The starting design is an antibody Fv set against a GIY-YIG nuclease family protein from Bacteroidota. Its heavy-chain CDR-H3 lies between a target helix and a neighbouring strand, while light-chain loops cover the same helix. All structures and binding effects here are computed, not measured.

Target: MNSPLPYCVYILFSEKDYLLYIGFTANLKKRIETHNAGGNKSTAYRRPLQLIFCEYYIFEQDARKREKYFKTTMGKKAIKLMLAGTLEKLGYKSFQTIKLSILHEDE

Starting design: VH: EVQLVESGGGLVQPGGSLRLSCAASGFSIRRYAIHWVRQAPGKGLEWVARISPSEGTTRYADSVKGRFTISADTSKNTAYLQMNSLRAEDTAVYYCARNGPTIVGVPTGFEYWGQGTLVTVSS VL: DIQMTQSPSSLSASVGDRVTITCRASQDIYHFLFDLLAWYQQKPGKAPKLLIYWASTLQSGVPSRFSGSGSGTDFTLTISSLQPEDFATYYCQQSGNGIWTFGQGTKVEIK

Backbone model:
């Protein structure tokens, strides 16, 4: 028996660069194990990571469309609104914010 | 490179006190909980205590509650185990340990261990 | 509290044998997608080494002959082809209830 909502779009936050990773999976458990062990080339050098969001779908095409949307400029704006409290608590930063933080590290 | 180094073990009489130190390097104890695990001679592993400075929490095994206190000095990146009212059954090698990273906030197991420090409680 | 019972307490096996060690939790230790069960190897005079976490996830640098399985309350560590360096004591550990509990250990001796 498959899960009633087998297709997952998920978002990881990187504690190393303070930016996001957006992914799709039909097996979130296995995908999390792979990310945690450093077995994903896109995220291995960005560890530590934190899972901050999941959406589940009945149909793969809907989940893949949602993943594609989240990777657009408008989708990223939507994520910032949806997860505003989470991202503030975690210290999410744009590229320019990260550069300023590096210059002022001794605070 | 993550390292944990225990110190402060030794011989102590029953009813006495001893303070163990766990010096951490390669990570901040502000971000990771520190655990103490002990092993009596010829016996198995027993978890003793946990401190999480980020959560502001401590936890203790029932066998040590009220007698042991775990603490941290984050400016020295060091955790401590204050052991009071020591008993013969507290004789053990004491390890400090840290969880591996986790992207889902649930424990993965103790990836990093110190070398251990021996505590002997004997008359 | 959650009690962890390992079987057997000891075993002897030959190089190349398939070795199986079991661990039973007194309660379900499943939390958010994972069974919070770890396996450790310990050699005399040394700190334990993490082999497997989340019941079946192999720790980095651990040989692939080690595997974990099971869910809920019943878990198994398997060594598919025992090597001379696998002589050690093995412990399971749960972390599903805010305290950490080890099994009593299984000593593996090589004939």

Numbering runs sequentially along each chain. The target's helix presents Leu28, Lys29, Ile32, Glu33 and Asn36, and the strand supplies Leu49 to Leu51. Each trial edits the best design so far, called the template.

Problem: Heavy-chain Ile103 packs against the target's Ile32, Leu49 and Gln50, and its backbone hydrogen-bonds to Asn36 and Leu51. Light-chain Leu33 and Phe34 rest on the helix, and Thr57 grazes it. Does heavy-chain I103P with light-chain L33Q/F34Y/T57P weaken the interaction?

Solution: Yes, predicted binding falls sharply, and no reliable pose emerges. Proline lacks a backbone NH and may disrupt the pairing with the target's Leu51, though any of the edits could contribute.

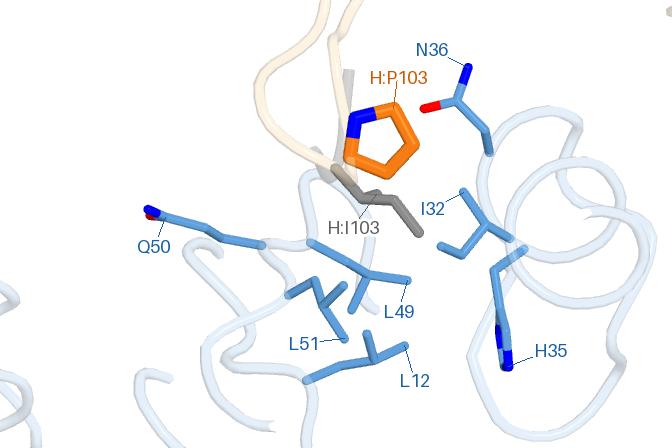
Heavy-chain I103P overlaid on the template's pose near target Asn36 and Leu51, with the old side chain gray, the new orange and target residues blue. These views use one predicted model apiece and draw its polar contacts as dashes; some don't hold up in repeat predictions, and the text doesn't count them.

Problem: Light-chain Phe32 packs against the target's Leu51, while heavy-chain Thr102 and light-chain Thr57 make only glancing contact. Is heavy-chain T102S with light-chain F32W/T57S a favourable change?

Solution: Yes, it is predicted to be favourable, and becomes the template. Light-chain Trp32 also reaches the target's Leu28 and Ile32, and heavy-chain Ile103 now packs against Asn36. Broader packing may help, but no edit can take sole credit.

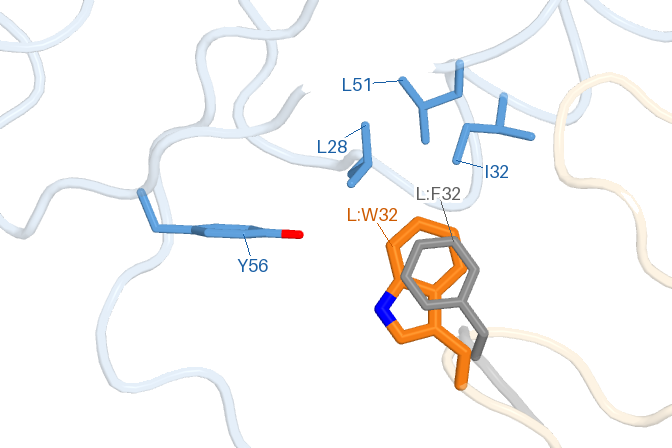
Light-chain F32W beside target Leu28, Ile32 and Leu51.

Problem: Heavy-chain Ile103 sits against the target's Ile32, Asn36 and Leu49. How is binding affected by I103L?

Solution: In the prediction, it isn't, really, so the template stays. Leucine keeps the backbone hydrogen bonds and adds the target's His35, suggesting that a similar aliphatic side chain serves equally well.

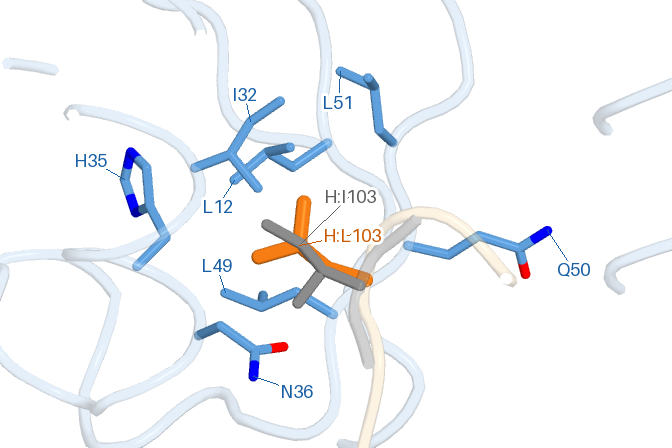
Heavy-chain I103L among target Ile32, His35, Asn36 and Leu49.

Problem: Light-chain Ser56 brushes the target's Glu33. Should we expect S56Y to boost binding?

Solution: No, expect a decline. Tyrosine only grazes the target's Lys29 instead, apparently adding bulk without useful packing.

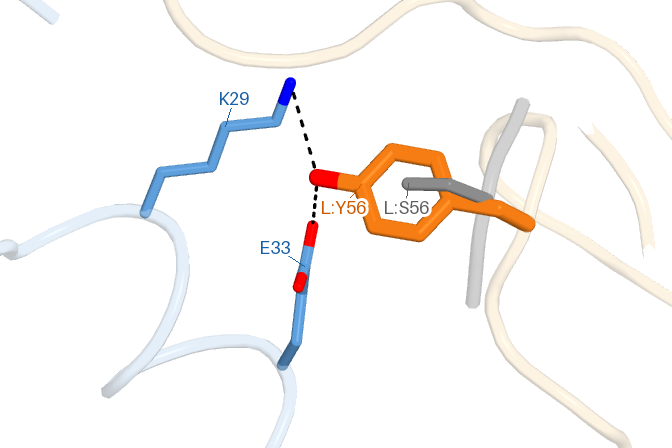
Light-chain S56Y near target Lys29 and Glu33.

Problem: Heavy-chain Ile103 is central to the site. Light-chain Tyr53 hydrogen-bonds to the target's Asn36, Ser56 skims Glu33, and Tyr30 has no lasting contact. Does heavy-chain I103E with light-chain Y30L/Y53I/S56K weaken the interaction?

Solution: Yes, it is predicted to be far weaker, with no dependable pose. A charge among hydrophobic residues and the loss of light-chain Tyr53's hydroxyl are both plausible causes.

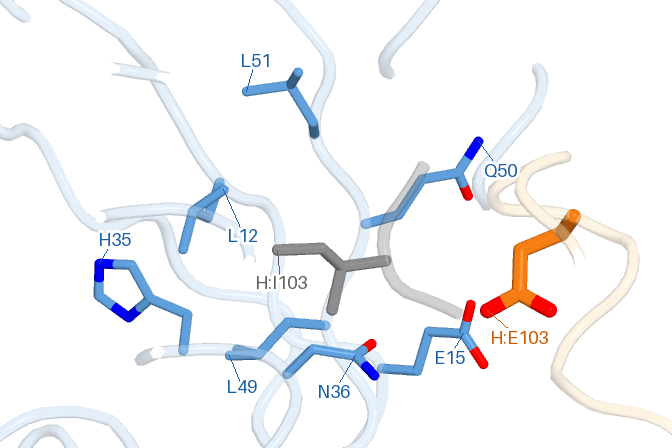
Heavy-chain I103E overlaid on the template's pose near target Leu49 and Leu51.

Problem: Light-chain Phe34 covers the target's Lys29, Ile32 and Glu33, while Tyr53 and heavy-chain Ile103 both engage Asn36. Would heavy-chain I103Y with light-chain Y30R/F34L/Y53T be favourable?

Solution: No, the prediction is strongly unfavourable and the pose uncertain. Tyrosine may crowd heavy-chain position 103, while the smaller light-chain residues at 34 and 53 may leave the helix less covered.

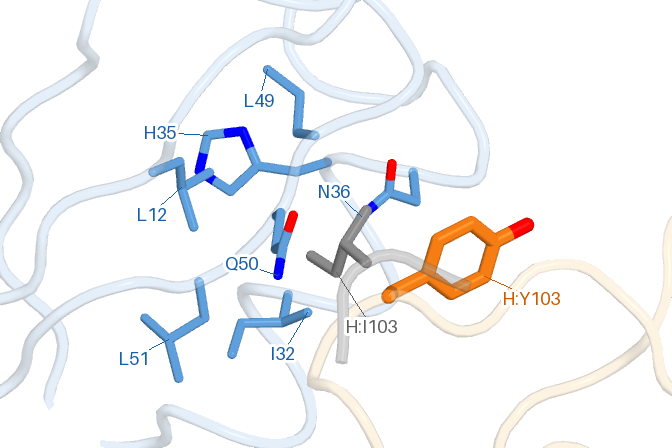
Heavy-chain I103Y near target Ile32, Asn36 and Leu51.

Problem: Light-chain Leu33 packs against the target's Leu28 and Lys29, Ser56 and Ser57 brush Glu33, and Tyr30 stands clear. What does light-chain Y30F/L33Y/S56I/S57R do to binding?

Solution: Modelled binding suffers badly, and no convincing pose remains. Larger side chains along the helix may not fit, though their effects cannot be separated.

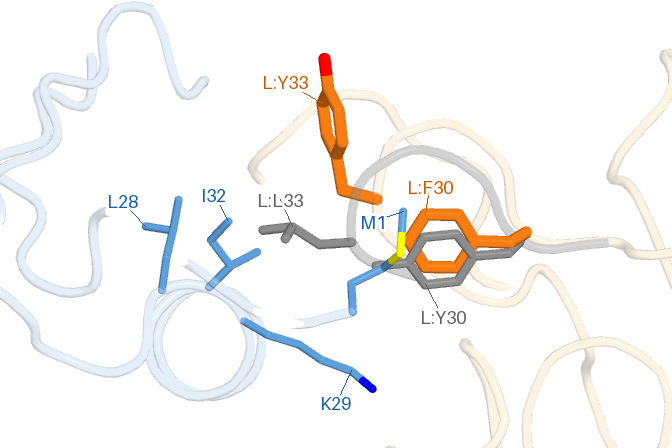
Light-chain L33Y/Y30F overlaid on the template's pose near target Leu28 and Lys29.

Problem: Heavy-chain Pro101's backbone hydrogen-bonds to the target's Asn36. Light-chain Trp54 lies across Ile32, Glu33 and Asn36, with Ser57 at the edge. Should heavy-chain P101S with light-chain W54K/S57W boost binding?

Solution: No, expect a steep decline, without a trustworthy pose. Lysine probably cannot replace tryptophan's broad face, and removing proline may loosen the loop.

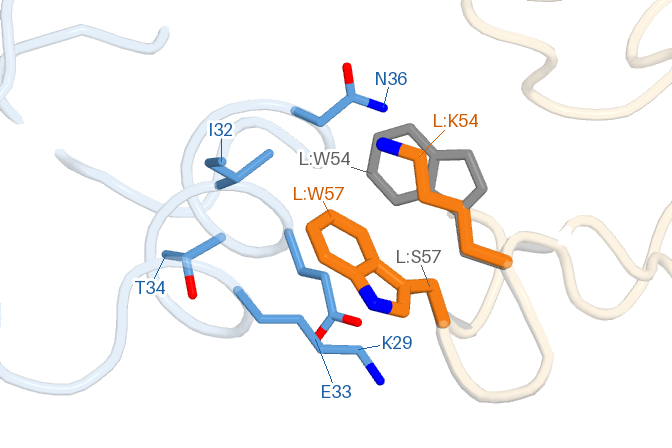
Light-chain S57W/W54K overlaid on the template's pose near target Ile32, Glu33 and Asn36.

Problem: Heavy-chain Thr108 lightly touches the target's Asn36. Does T108D weaken the interaction?

Solution: Yes, the modelled interaction weakens. Aspartate still grazes Asn36, but heavy-chain Pro101 loses its hydrogen bond there and packs against the target's Pro48. The new charge may shift the loop.

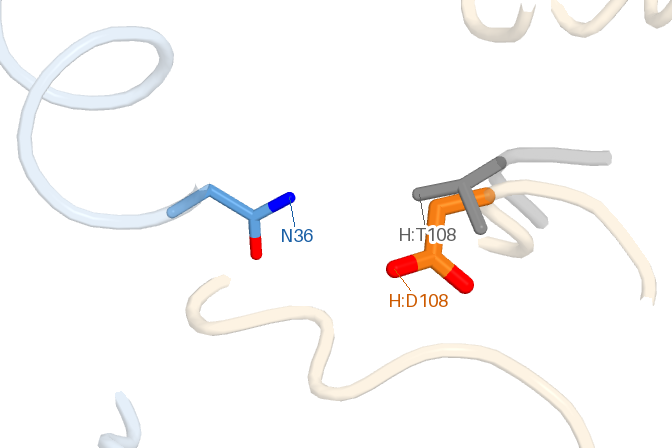
Heavy-chain T108D beside target Asn36.

Problem: Heavy-chain Val104 nestles against the target's Ile32 and Leu51. Light-chain Tyr30 is off the interface and Ser57 on its rim. Is heavy-chain V104L with light-chain Y30N/S57R favourable?

Solution: No, it is computed to be much worse, and the pose is unresolved. Leucine may overfill a snug spot, although light-chain S57R, shared with an earlier poor variant, is also a suspect.

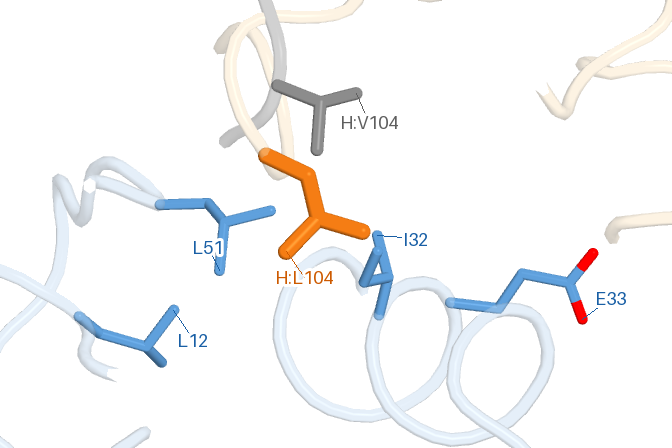
Heavy-chain V104L overlaid on the template's pose near target Ile32 and Leu51.

Problem: Heavy-chain Tyr32 grazes the target's Pro48, and light-chain Tyr53, a framework residue, hydrogen-bonds to Asn36. How does binding respond to heavy-chain Y32F with light-chain Y30F/Y53E?

Solution: Very negatively, in the prediction. Light-chain Glu53 only brushes the target's Asn36, and Trp54 loses Ile32, although Ser57 gains packing on Glu33. Heavy-chain Phe32 drops its contact. The missing hydrogen bond and looser helix coverage probably matter.

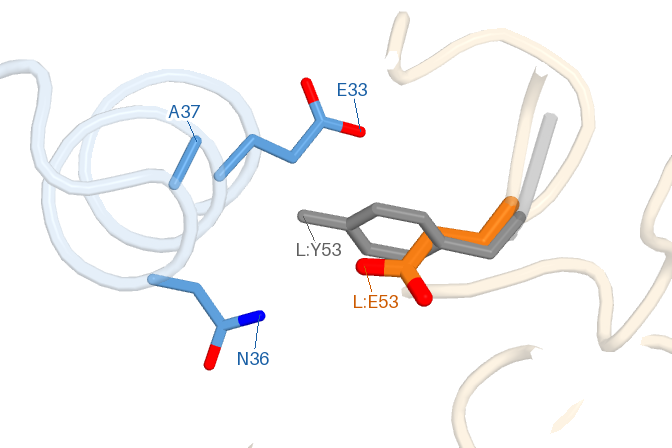
Light-chain Y53E near target Glu33, Asn36 and Ala37.

Problem: Heavy-chain Ser102 skims the target's Asn36 and Leu49, where Ile103 packs. Light-chain Tyr53 bonds to Asn36, and Ser56 grazes Glu33. Should we expect a boost from heavy-chain S102N/I103N with light-chain Y53L/S56I?

Solution: No, expect a large drop, with no settled pose. Polar asparagine seems ill suited to the hydrophobic patch, and leucine cannot make tyrosine's hydrogen bond.

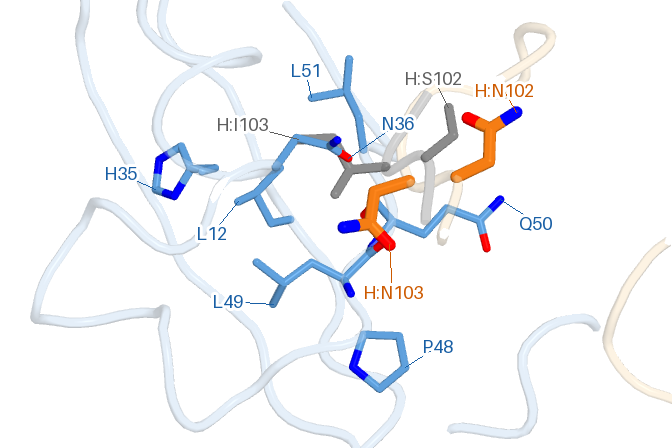
Heavy-chain I103N/S102N overlaid on the template's pose near target Asn36, Leu49 and Leu51.

Problem: Heavy-chain Ile103 and light-chain Tyr53 both hold the target's Asn36, and light-chain Ser56 borders Glu33. Does heavy-chain I103V with light-chain Y53F/S56A weaken the interaction?

Solution: Yes, predicted binding weakens. Valine preserves isoleucine's contacts, but phenylalanine merely grazes the target's Asn36 and alanine loses touch. This points toward the missing light-chain hydroxyls, especially Tyr53's.

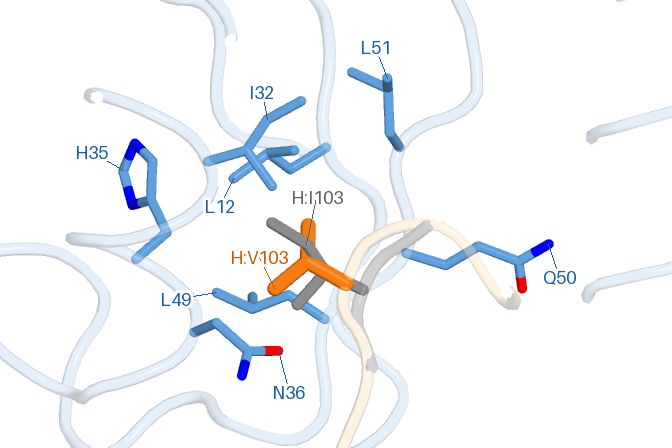
Heavy-chain I103V among target Ile32, Asn36, Leu49 and Leu51.

Problem: Light-chain Trp32 spans the target's Leu28, Ile32 and Leu51. Is the reversion W32F favourable?

Solution: It is predicted to be neutral, and tryptophan stays. Phenylalanine keeps only the target's Leu51, so tryptophan's extra reach seems to add little and may not explain the earlier gain.

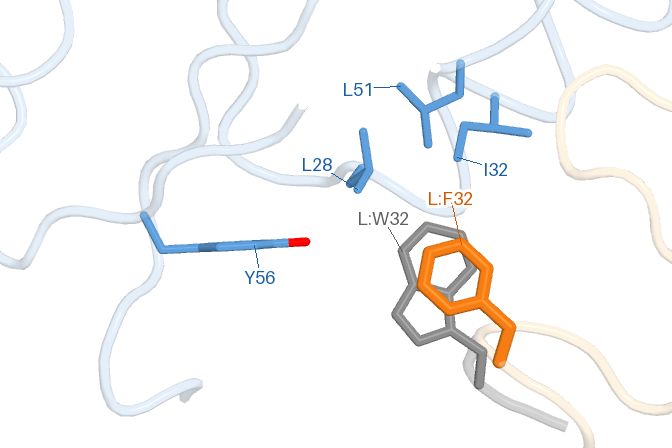
Light-chain W32F beside target Leu28, Ile32 and Leu51.

Problem: Light-chain Tyr30, in CDR-L1, has no persistent contact with the target. How is binding affected by Y30Q?

Solution: Positively, by prediction, and this becomes the template. Glutamine makes no lasting contact either, so the contacts do not explain the gain.

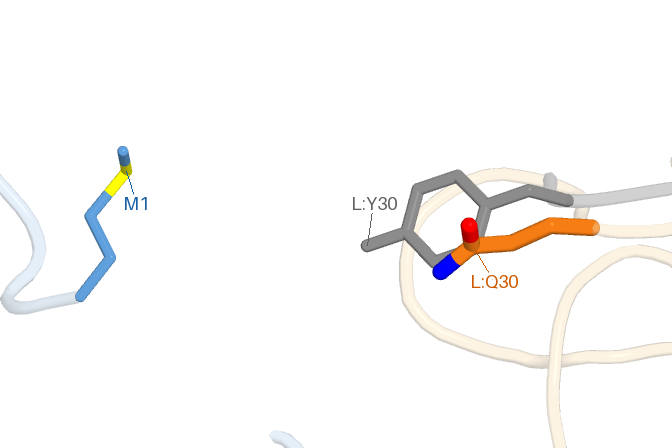
Light-chain Y30Q with target Met1.

Problem: Heavy-chain Ile103 bridges the target's helix and strand, while Asn99, Gly105 and light-chain Leu36 make no stable contact. Should heavy-chain N99E/I103V/G105P with light-chain L36A boost binding?

Solution: Yes, a boost is predicted, and all these edits enter the template. Heavy-chain Val103 keeps the backbone bonds and adds packing on the target's Leu51, while heavy-chain Arg31 loses its salt bridge to Glu15. The other new residues stay off the target. Proline may stiffen the loop, but its share is unknown.

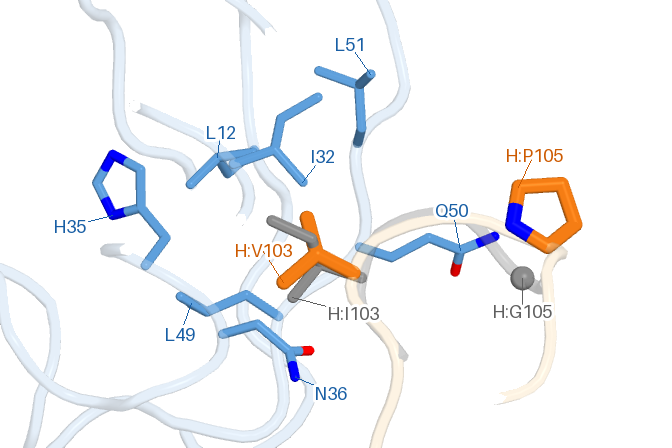
Heavy-chain I103V/G105P near target Ile32, Asn36 and Leu51.

Problem: Heavy-chain Tyr32 brushes the target's Pro48, while Pro53 and light-chain His31 sit apart from the target. Does heavy-chain Y32W/P53L with light-chain H31R weaken the interaction?

Solution: No, the modelled interaction is essentially unaffected, and the template stays. Tryptophan packs against the target's Pro48 and the others remain clear, suggesting that this outlying contact offers little.

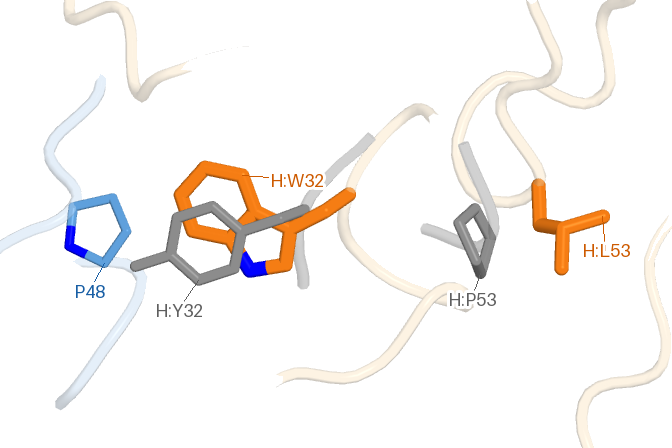
Heavy-chain Y32W/P53L with target Pro48.

The best design carries heavy-chain N99E/T102S/I103V/G105P and light-chain Y30Q/F32W/L36A/T57S. It is predicted to bind far better than the start, with a confidently modelled interface.

Final design: VH: EVQLVESGGGLVQPGGSLRLSCAASGFSIRRYAIHWVRQAPGKGLEWVARISPSEGTTRYADSVKGRFTISADTSKNTAYLQMNSLRAEDTAVYYCAREGPSVVPVPTGFEYWGQGTLVTVSS VL: DIQMTQSPSSLSASVGDRVTITCRASQDIQHWLFDALAWYQQKPGKAPKLLIYWASSLQSGVPSRFSGSGSGTDFTLTISSLQPEDFATYYCQQSGNGIWTFGQGTKVEIK

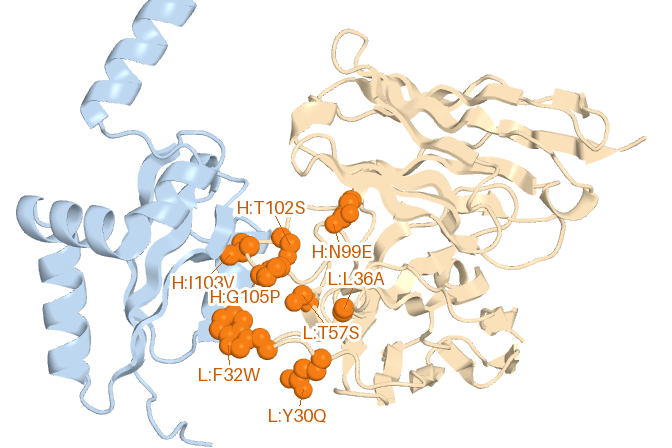
The final complex, with the target pale blue, the binder pale orange and changed side chains as orange spheres.

The predictions favour hydrophobic cover over the target's Leu28, Ile32, Leu49 and Leu51, together with hydrogen bonds to Asn36. Heavy-chain position 103 suits valine, isoleucine or leucine, with its backbone bonded to the target's Asn36 and Leu51 and compact Val104 alongside. The light chain contributes an aromatic ring at 32, packing from Leu33, Phe34 and Trp54, and Tyr53's hydroxyl. Small serines suit light-chain 56 and 57, the latter finally hydrogen-bonding to the target's Glu33. Glutamine is preferred to tyrosine at light-chain 30, despite its lack of contact.

The predictions disfavour light-chain S56Y and heavy-chain T108D individually. They also argue against proline, polar, charged or aromatic residues at heavy-chain 103, and against replacing light-chain Tyr53, though those warnings rest on combined edits.